Mutating a minibinder against an ANTAR domain-containing protein

The target was an ANTAR domain-containing protein from Streptomycetaceae.

Target sequence: MSTIEPADREAASPARVAADGQAEDGPGVAELEAEIDRLRTEVTQLRQAMASRSVNDQARGMVMVMARCPPQVAWEVLVEVSQHTNTKLREVAAALVATAHGRTKLPQPLGAELAAALRRRR

Starting binder sequence: SRAGVRSILGVVARIDPGLMSEKTFEELLEELSGYPLKEAVKRLKAYVSRHVPDKQKRQHLFNMIDIMYEVYKEEDEAERAAAQ

Modelled complex:
């Protein structure tokens, strides 16, 4: 006879379990909520960092194709455009990658600065 | 200019090698080099349109051609001005 404690299989009372798990004698509810918020913030930040790396890598690949250059040179091109336009590198990269998806042209002054950076390295 | 045409064709060939063989690349290079750069780009886009049915891939190639045209445009314009 499996010790069928119907209560365990009746986990149909989540509120009851939640109340017990937030017992007032342990870390306070406020402390647990604060830790949840910190973890949610950290997850959001990590996701953004991962997305930025992917976009930056894609943009670098596009520059390598355009200039037939090593990855470090392609990176330098993107950094130069970022510096000359006072635009975050991720935003430069995103704009360049967006041109690969069709209807978007590279906005000015990014387009002009990209062309200038490529010409300087010819 | 031949250098600009070669660079732009090179970009297209690296993105979609199936558009041209080595023989086809040289044929396109010779044909397009006979035109001013702006006209060569127009003809290259027409070639891409005939051979790339997917709209998104076609537009990607157009965008890359346009960026590379900007790199070489000033040289071509200077050559035309000097010929006047």
């Amino acid at each position: 006879m499996s010790t069928i404690e119907p209560a365990d299989r009746e986990a149909a009372s989540p509120a009851r379990v939640a109340a017990d798990g937030q017992a007032e004698d342990g870390p306070g509810v406020a402390e647990l909520e604060a830790e949840i918020d910190r973890l949610r913030t950290e997850v959001t930040q990590l996701r953004q960092a991962m997305a930025s790396r992917s976009v930056n890598d894609q943009a670098r690949g596009m520059v390598m194709v355009m200039a037939r250059c090593p990855p470090q040179v392609a990176w330098e091109v993107l950094v130069e455009v970022s510096q000359h336009t006072n635009t975050k590198l991720r935003e430069v990269a995103a704009a360049l990658v967006a041109t690969a998806h069709g209807r978007t042209k590279l906005p000015q002054p990014l387009g002009a600065e990209l062309a200038a950076a490529l010409r300087r390295r010819r | 200019s031949r250098a600009g045409v070669r660079s732009i064709l090179g970009v297209v060939a690296r993105i979609d090698p199936g558009l041209m063989s080595e023989k086809t690349f040289e044929e396109l290079l010779e044909e397009l080099s006979g035109y001013p750069l702006k006209e060569a780009v127009k003809r290259l886009k027409a070639y891409v349109s005939r051979h790339v049915p997917d709209k998104q891939k076609r537009q990607h190639l157009f965008n890359m051609i346009d960026i590379m045209y900007e790199v070489y445009k000033e040289e071509d314009e200077a050559e035309r001005a000097a010929a006047q």

All structures and effects described here were computed from a structural model, so they are plausible predictions that have not been checked by measurement.

The first design carried V11Y, in helix 1 of the binder, and was predicted to bind far more weakly than the starting sequence. V11 had rested against target M66, whereas with tyrosine no reliable complex could be modelled. The aromatic ring was probably too large for the space that valine filled.

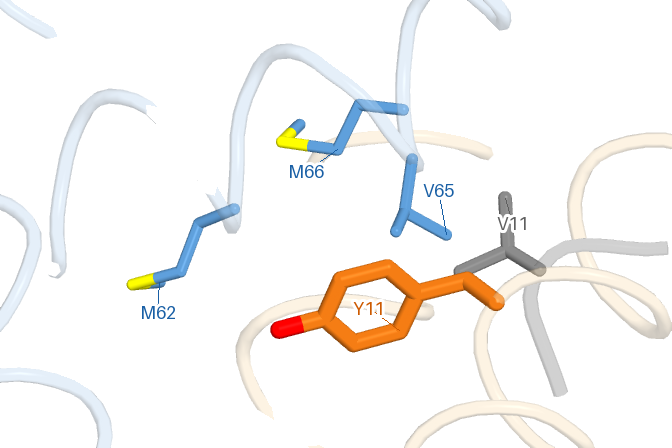
V11Y near target M62, V65 and M66, with the old side chain in gray, the new one in orange and target residues in blue. These views use one predicted model apiece and draw its polar contacts as dashes; the discussion ignores those that don't recur across predictions.

E74D, in binder helix 4, was expected to enhance affinity. The mutation kept the negative charge and shortened the side chain by one methylene group. Neither residue touched the target consistently, so the contacts did not explain the gain. The E74D design became the parent sequence, on which further mutations were made and against which they were judged.

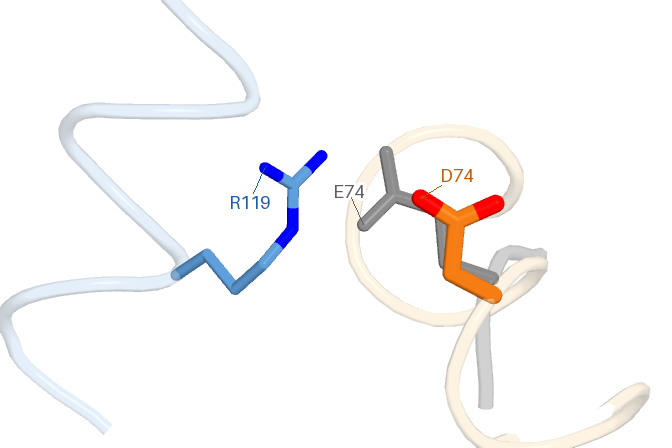
E74D shown with target R119.

With V11K, the design scored far below the parent sequence. The nonpolar contact with target M66 gave way to a complex with no dependable arrangement. Lysine is long and charged, and costly to bury against methionine. Together with the tyrosine result, this suggested that position 11 needed a compact hydrophobic side chain.

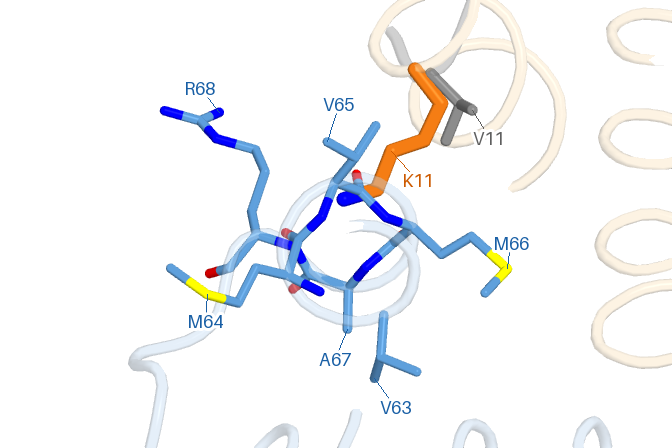
V11K laid onto the parent sequence's pose, beside target V63, M64, V65, M66, A67 and R68.

The binder loop mutation V52A was predicted to weaken binding. Neither valine nor alanine made a lasting contact with the target. Elsewhere, however, binder Q56 lost a hydrogen bond to the backbone of target H101, and binder V71 lost contact with target R122. Valine may have helped to position helix 4, which held both of these binder residues.

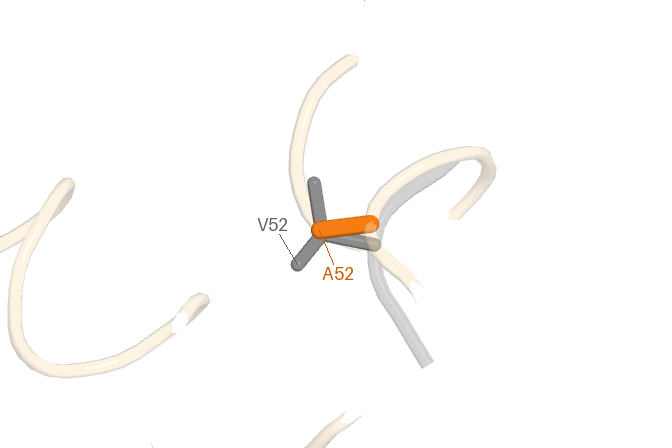
V52A in a binder loop, with no target residue close enough to be drawn.

M68S, in helix 4, was expected to reduce affinity. Binder M68 had packed against target M66, which the short, polar serine only grazed. The binder also shifted: its N63 and I67 gained contacts with target A100 and T99, respectively, while its Q56 and Q59 lost theirs with target H101 and G102. The new contacts apparently did not make up for those given up.

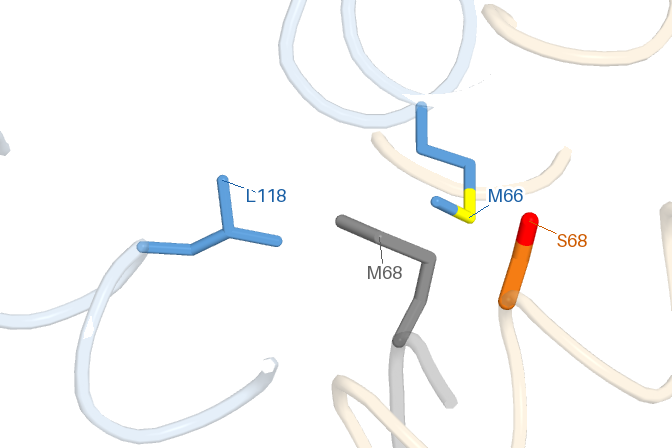
M68S with target M66 and L118.

Reversing a charge in helix 1 with R14E gave a design that scored far below the parent sequence. Binder R14 had donated a hydrogen bond to the backbone of target V65 and lain against V65 and R68. Although target R68 was positively charged and might have attracted glutamate, the mutant could not be placed on the target with confidence. Glutamate cannot donate that hydrogen bond, and the bond and packing probably mattered more than the repulsion between arginines.

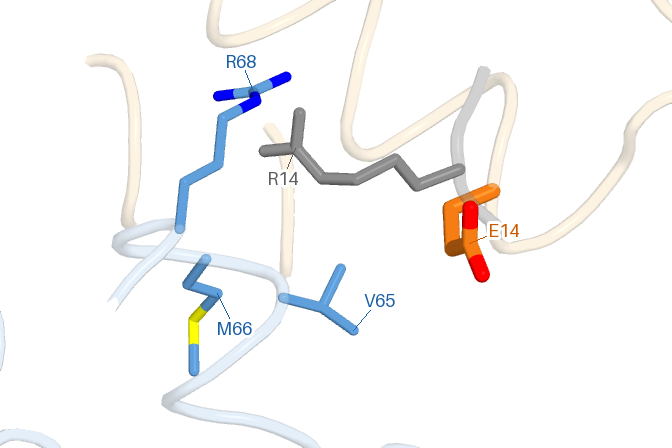
R14E beside target V65, M66 and R68.

The Y72S design, altered in helix 4, was predicted to bind much more weakly. Binder Y72 had lain against target R122, and serine left no well-defined complex. An aromatic ring offers arginine a broad surface to rest on, which serine was presumably too small to provide.

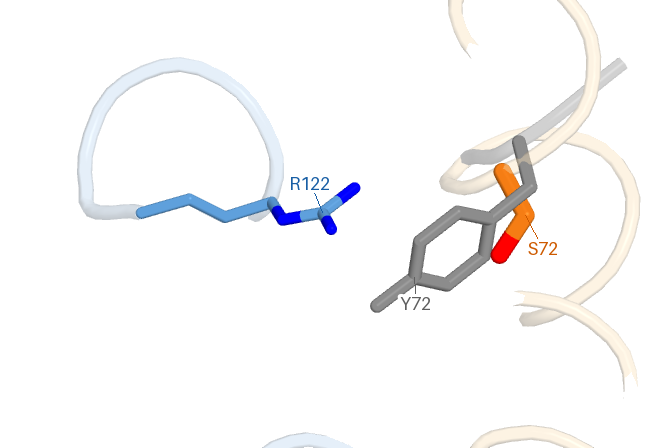
Y72S with target R122.

H60Y, also in helix 4, left predicted affinity essentially unchanged. Histidine had touched target A100, and tyrosine kept that contact while also reaching target M62. The position seemed to have room for a larger ring, but the added contact brought no clear benefit, and the parent sequence retained H60.

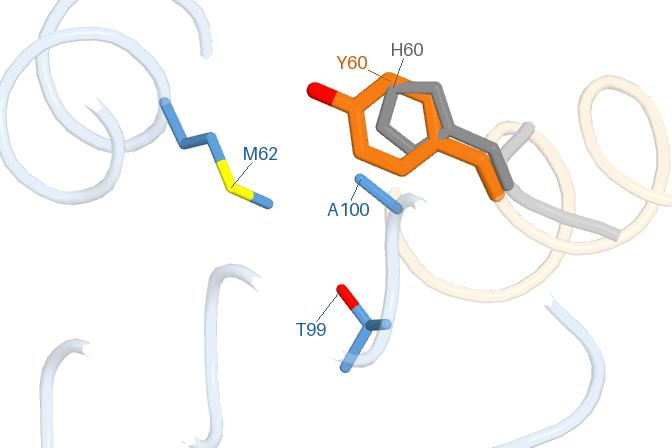
H60Y near target M62, T99 and A100.

A large reduction in affinity was expected from R14V. In place of arginine's contacts with target V65 and R68, the model found no convincing way to dock the binder. Valine removed the like charge, but it is short and has no side-chain hydrogen bond donor, so it probably could replace neither arginine's reach nor its bond.

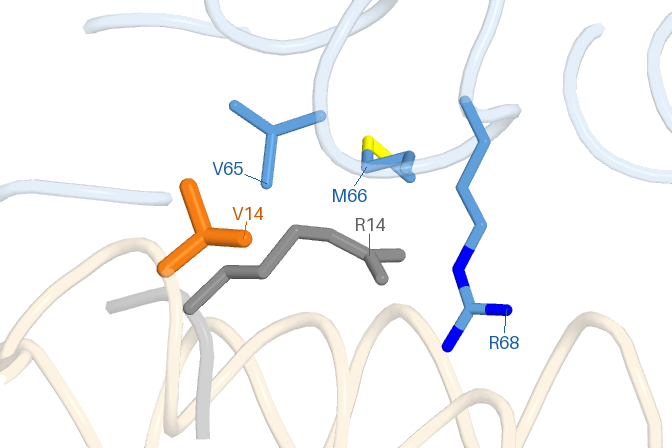
R14V beside target V65, M66 and R68.

R14N scored far below the parent sequence as well, again without a trustworthy complex. Asparagine can donate hydrogen bonds, but it was probably too short to reach the backbone of target V65 as arginine had. Acidic, nonpolar and neutral polar replacements had thus fared alike, suggesting that the site depended on arginine's length and donor groups together.

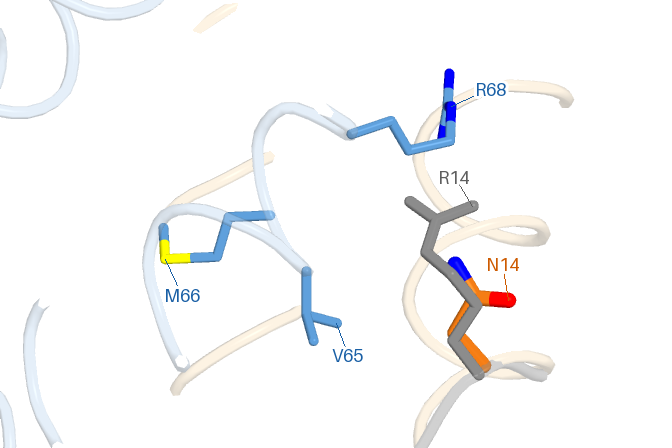
R14N beside target V65, M66 and R68.

The design with M64W, in helix 4, was predicted to bind more tightly. Methionine had contacted target M62 and M66, whereas tryptophan packed against M66 alone. Around it, binder R14 gained a hydrogen bond to the backbone of target M66, binder I15 gained contact with the same residue, and binder Q56 met target G102. Binder I67 and M68 no longer packed against M66, and binder V71 lost a backbone hydrogen bond to target R119. The broad indole ring may have covered M66 well enough to let its neighbours settle differently. M64W joined E74D in the parent sequence.

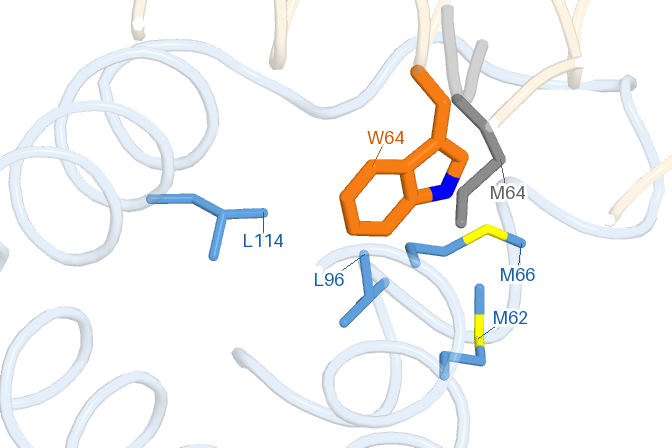
M64W among target M62, M66, L96 and L114.

V71L, farther along helix 4, was expected to reduce affinity sharply. Valine had touched target A115, L118, R119 and R122. Leucine kept the last three but lost A115, while binder I67 gained contact with target L106. The longer side chain may have kept the binder from sitting close to this target helix.

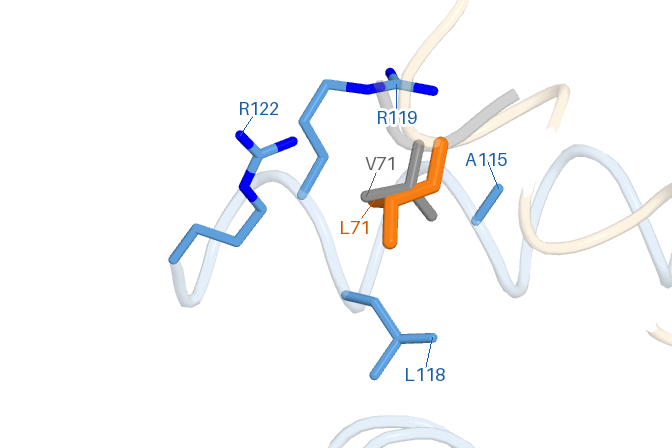
V71L facing target A115, L118, R119 and R122.

V71S, at the same position, scored above the parent sequence. Of valine's four packing partners, serine kept only target A115, but it formed hydrogen bonds to the backbone of A115 and R119 and bonded to R122 through both its side chain and its backbone. Binder Q56 and N63 gained contacts with target R103 and K105, respectively, while binder E70 lost a backbone hydrogen bond to R119. A small polar residue apparently suited this close approach better than either valine or leucine. V71S was carried forward with E74D and M64W.

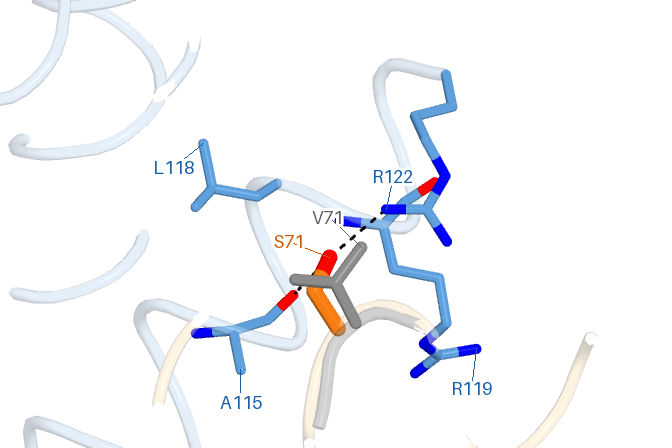
V71S facing target A115, L118, R119 and R122.

Much weaker binding was predicted for Y72R. Arginine still lay against target R122, as tyrosine had, but now brought two positive charges together. Binder S71 lost its hydrogen bond to target A115, and the recently gained contacts with target R103 and K105 disappeared. Taken with Y72S, this suggested that position 72 needed a large side chain without a positive charge.

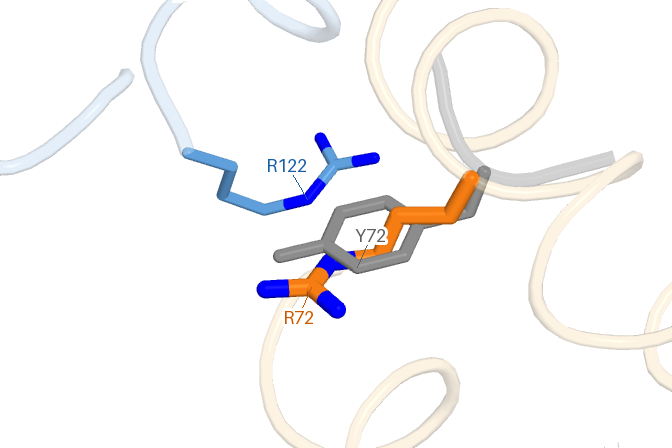
Y72R with target R122.

I67N, in helix 4, put the design far below the parent sequence. Isoleucine had packed against target L114, and with asparagine the binder's placement became uncertain. The two side chains are similar in size, so the likely cause was the introduction of a polar amide into a hydrophobic contact.

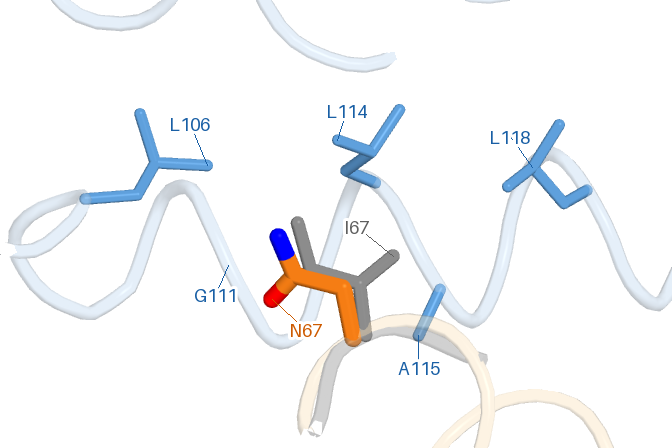
I67N laid onto the parent sequence's pose, near target L106, G111, L114, A115 and L118.

M68G was expected to reduce affinity greatly. In this parent sequence binder M68 only brushed target L118, yet glycine yielded no reliable complex. So slight a contact could hardly explain the result. Glycine tends to destabilize helices, and methionine may also have supported neighbouring binder side chains, which would fit the earlier loss with serine.

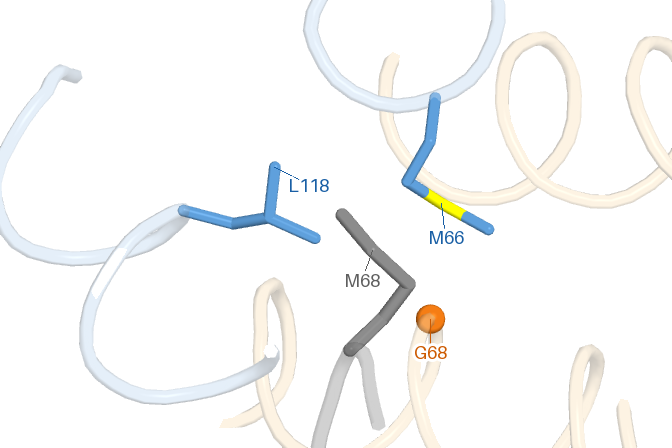
M68G with target M66 and L118.

The best design overall was M64W/V71S/E74D, which scored far above the starting sequence and had a confidently predicted interface.

Final binder sequence: SRAGVRSILGVVARIDPGLMSEKTFEELLEELSGYPLKEAVKRLKAYVSRHVPDKQKRQHLFNWIDIMYESYKDEDEAERAAAQ

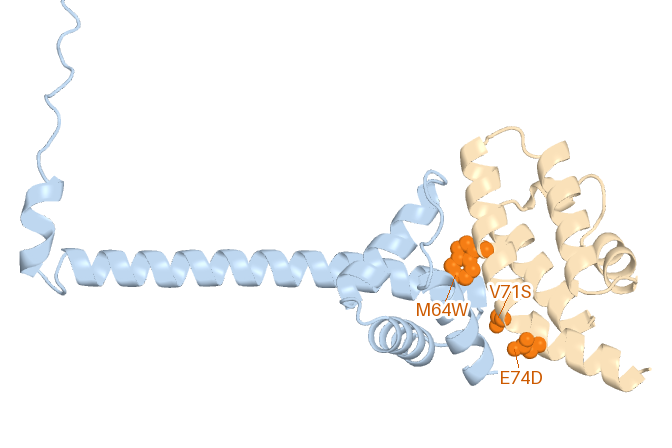
The whole final complex, with the target in pale blue, the binder in pale orange and the side chains of M64W/V71S/E74D as orange spheres.

Taken together, the predictions favored a binder that surrounded target M66 with hydrophobic side chains: a compact valine at position 11, isoleucine at 15 and tryptophan at 64, which also reached target L96 in the final model. Beside this patch they favored arginine at 14, bonded to the backbone of target V65 and M66 despite the nearby R68. Binder Q56, Q59, H60 and N63 formed a polar face along target residues T99 to K105, although only position 60 was varied, and there tyrosine served about as well as histidine.

Against the target helix bearing L114 and A115, the predictions favored hydrophobic isoleucine at 67 and a small hydrogen-bonding serine at 71. Target R122 was best met by aromatic Y72, and also formed a salt bridge with binder E75 in the final model. Binder V52, M68 and D74 were preferred despite little or no direct contact. The changes to avoid for predicted affinity were bulk or charge at 11, shorter replacements for arginine at 14, a polar residue at 67, very small residues at 68, a larger hydrophobic residue at 71, and a small or positively charged residue at 72.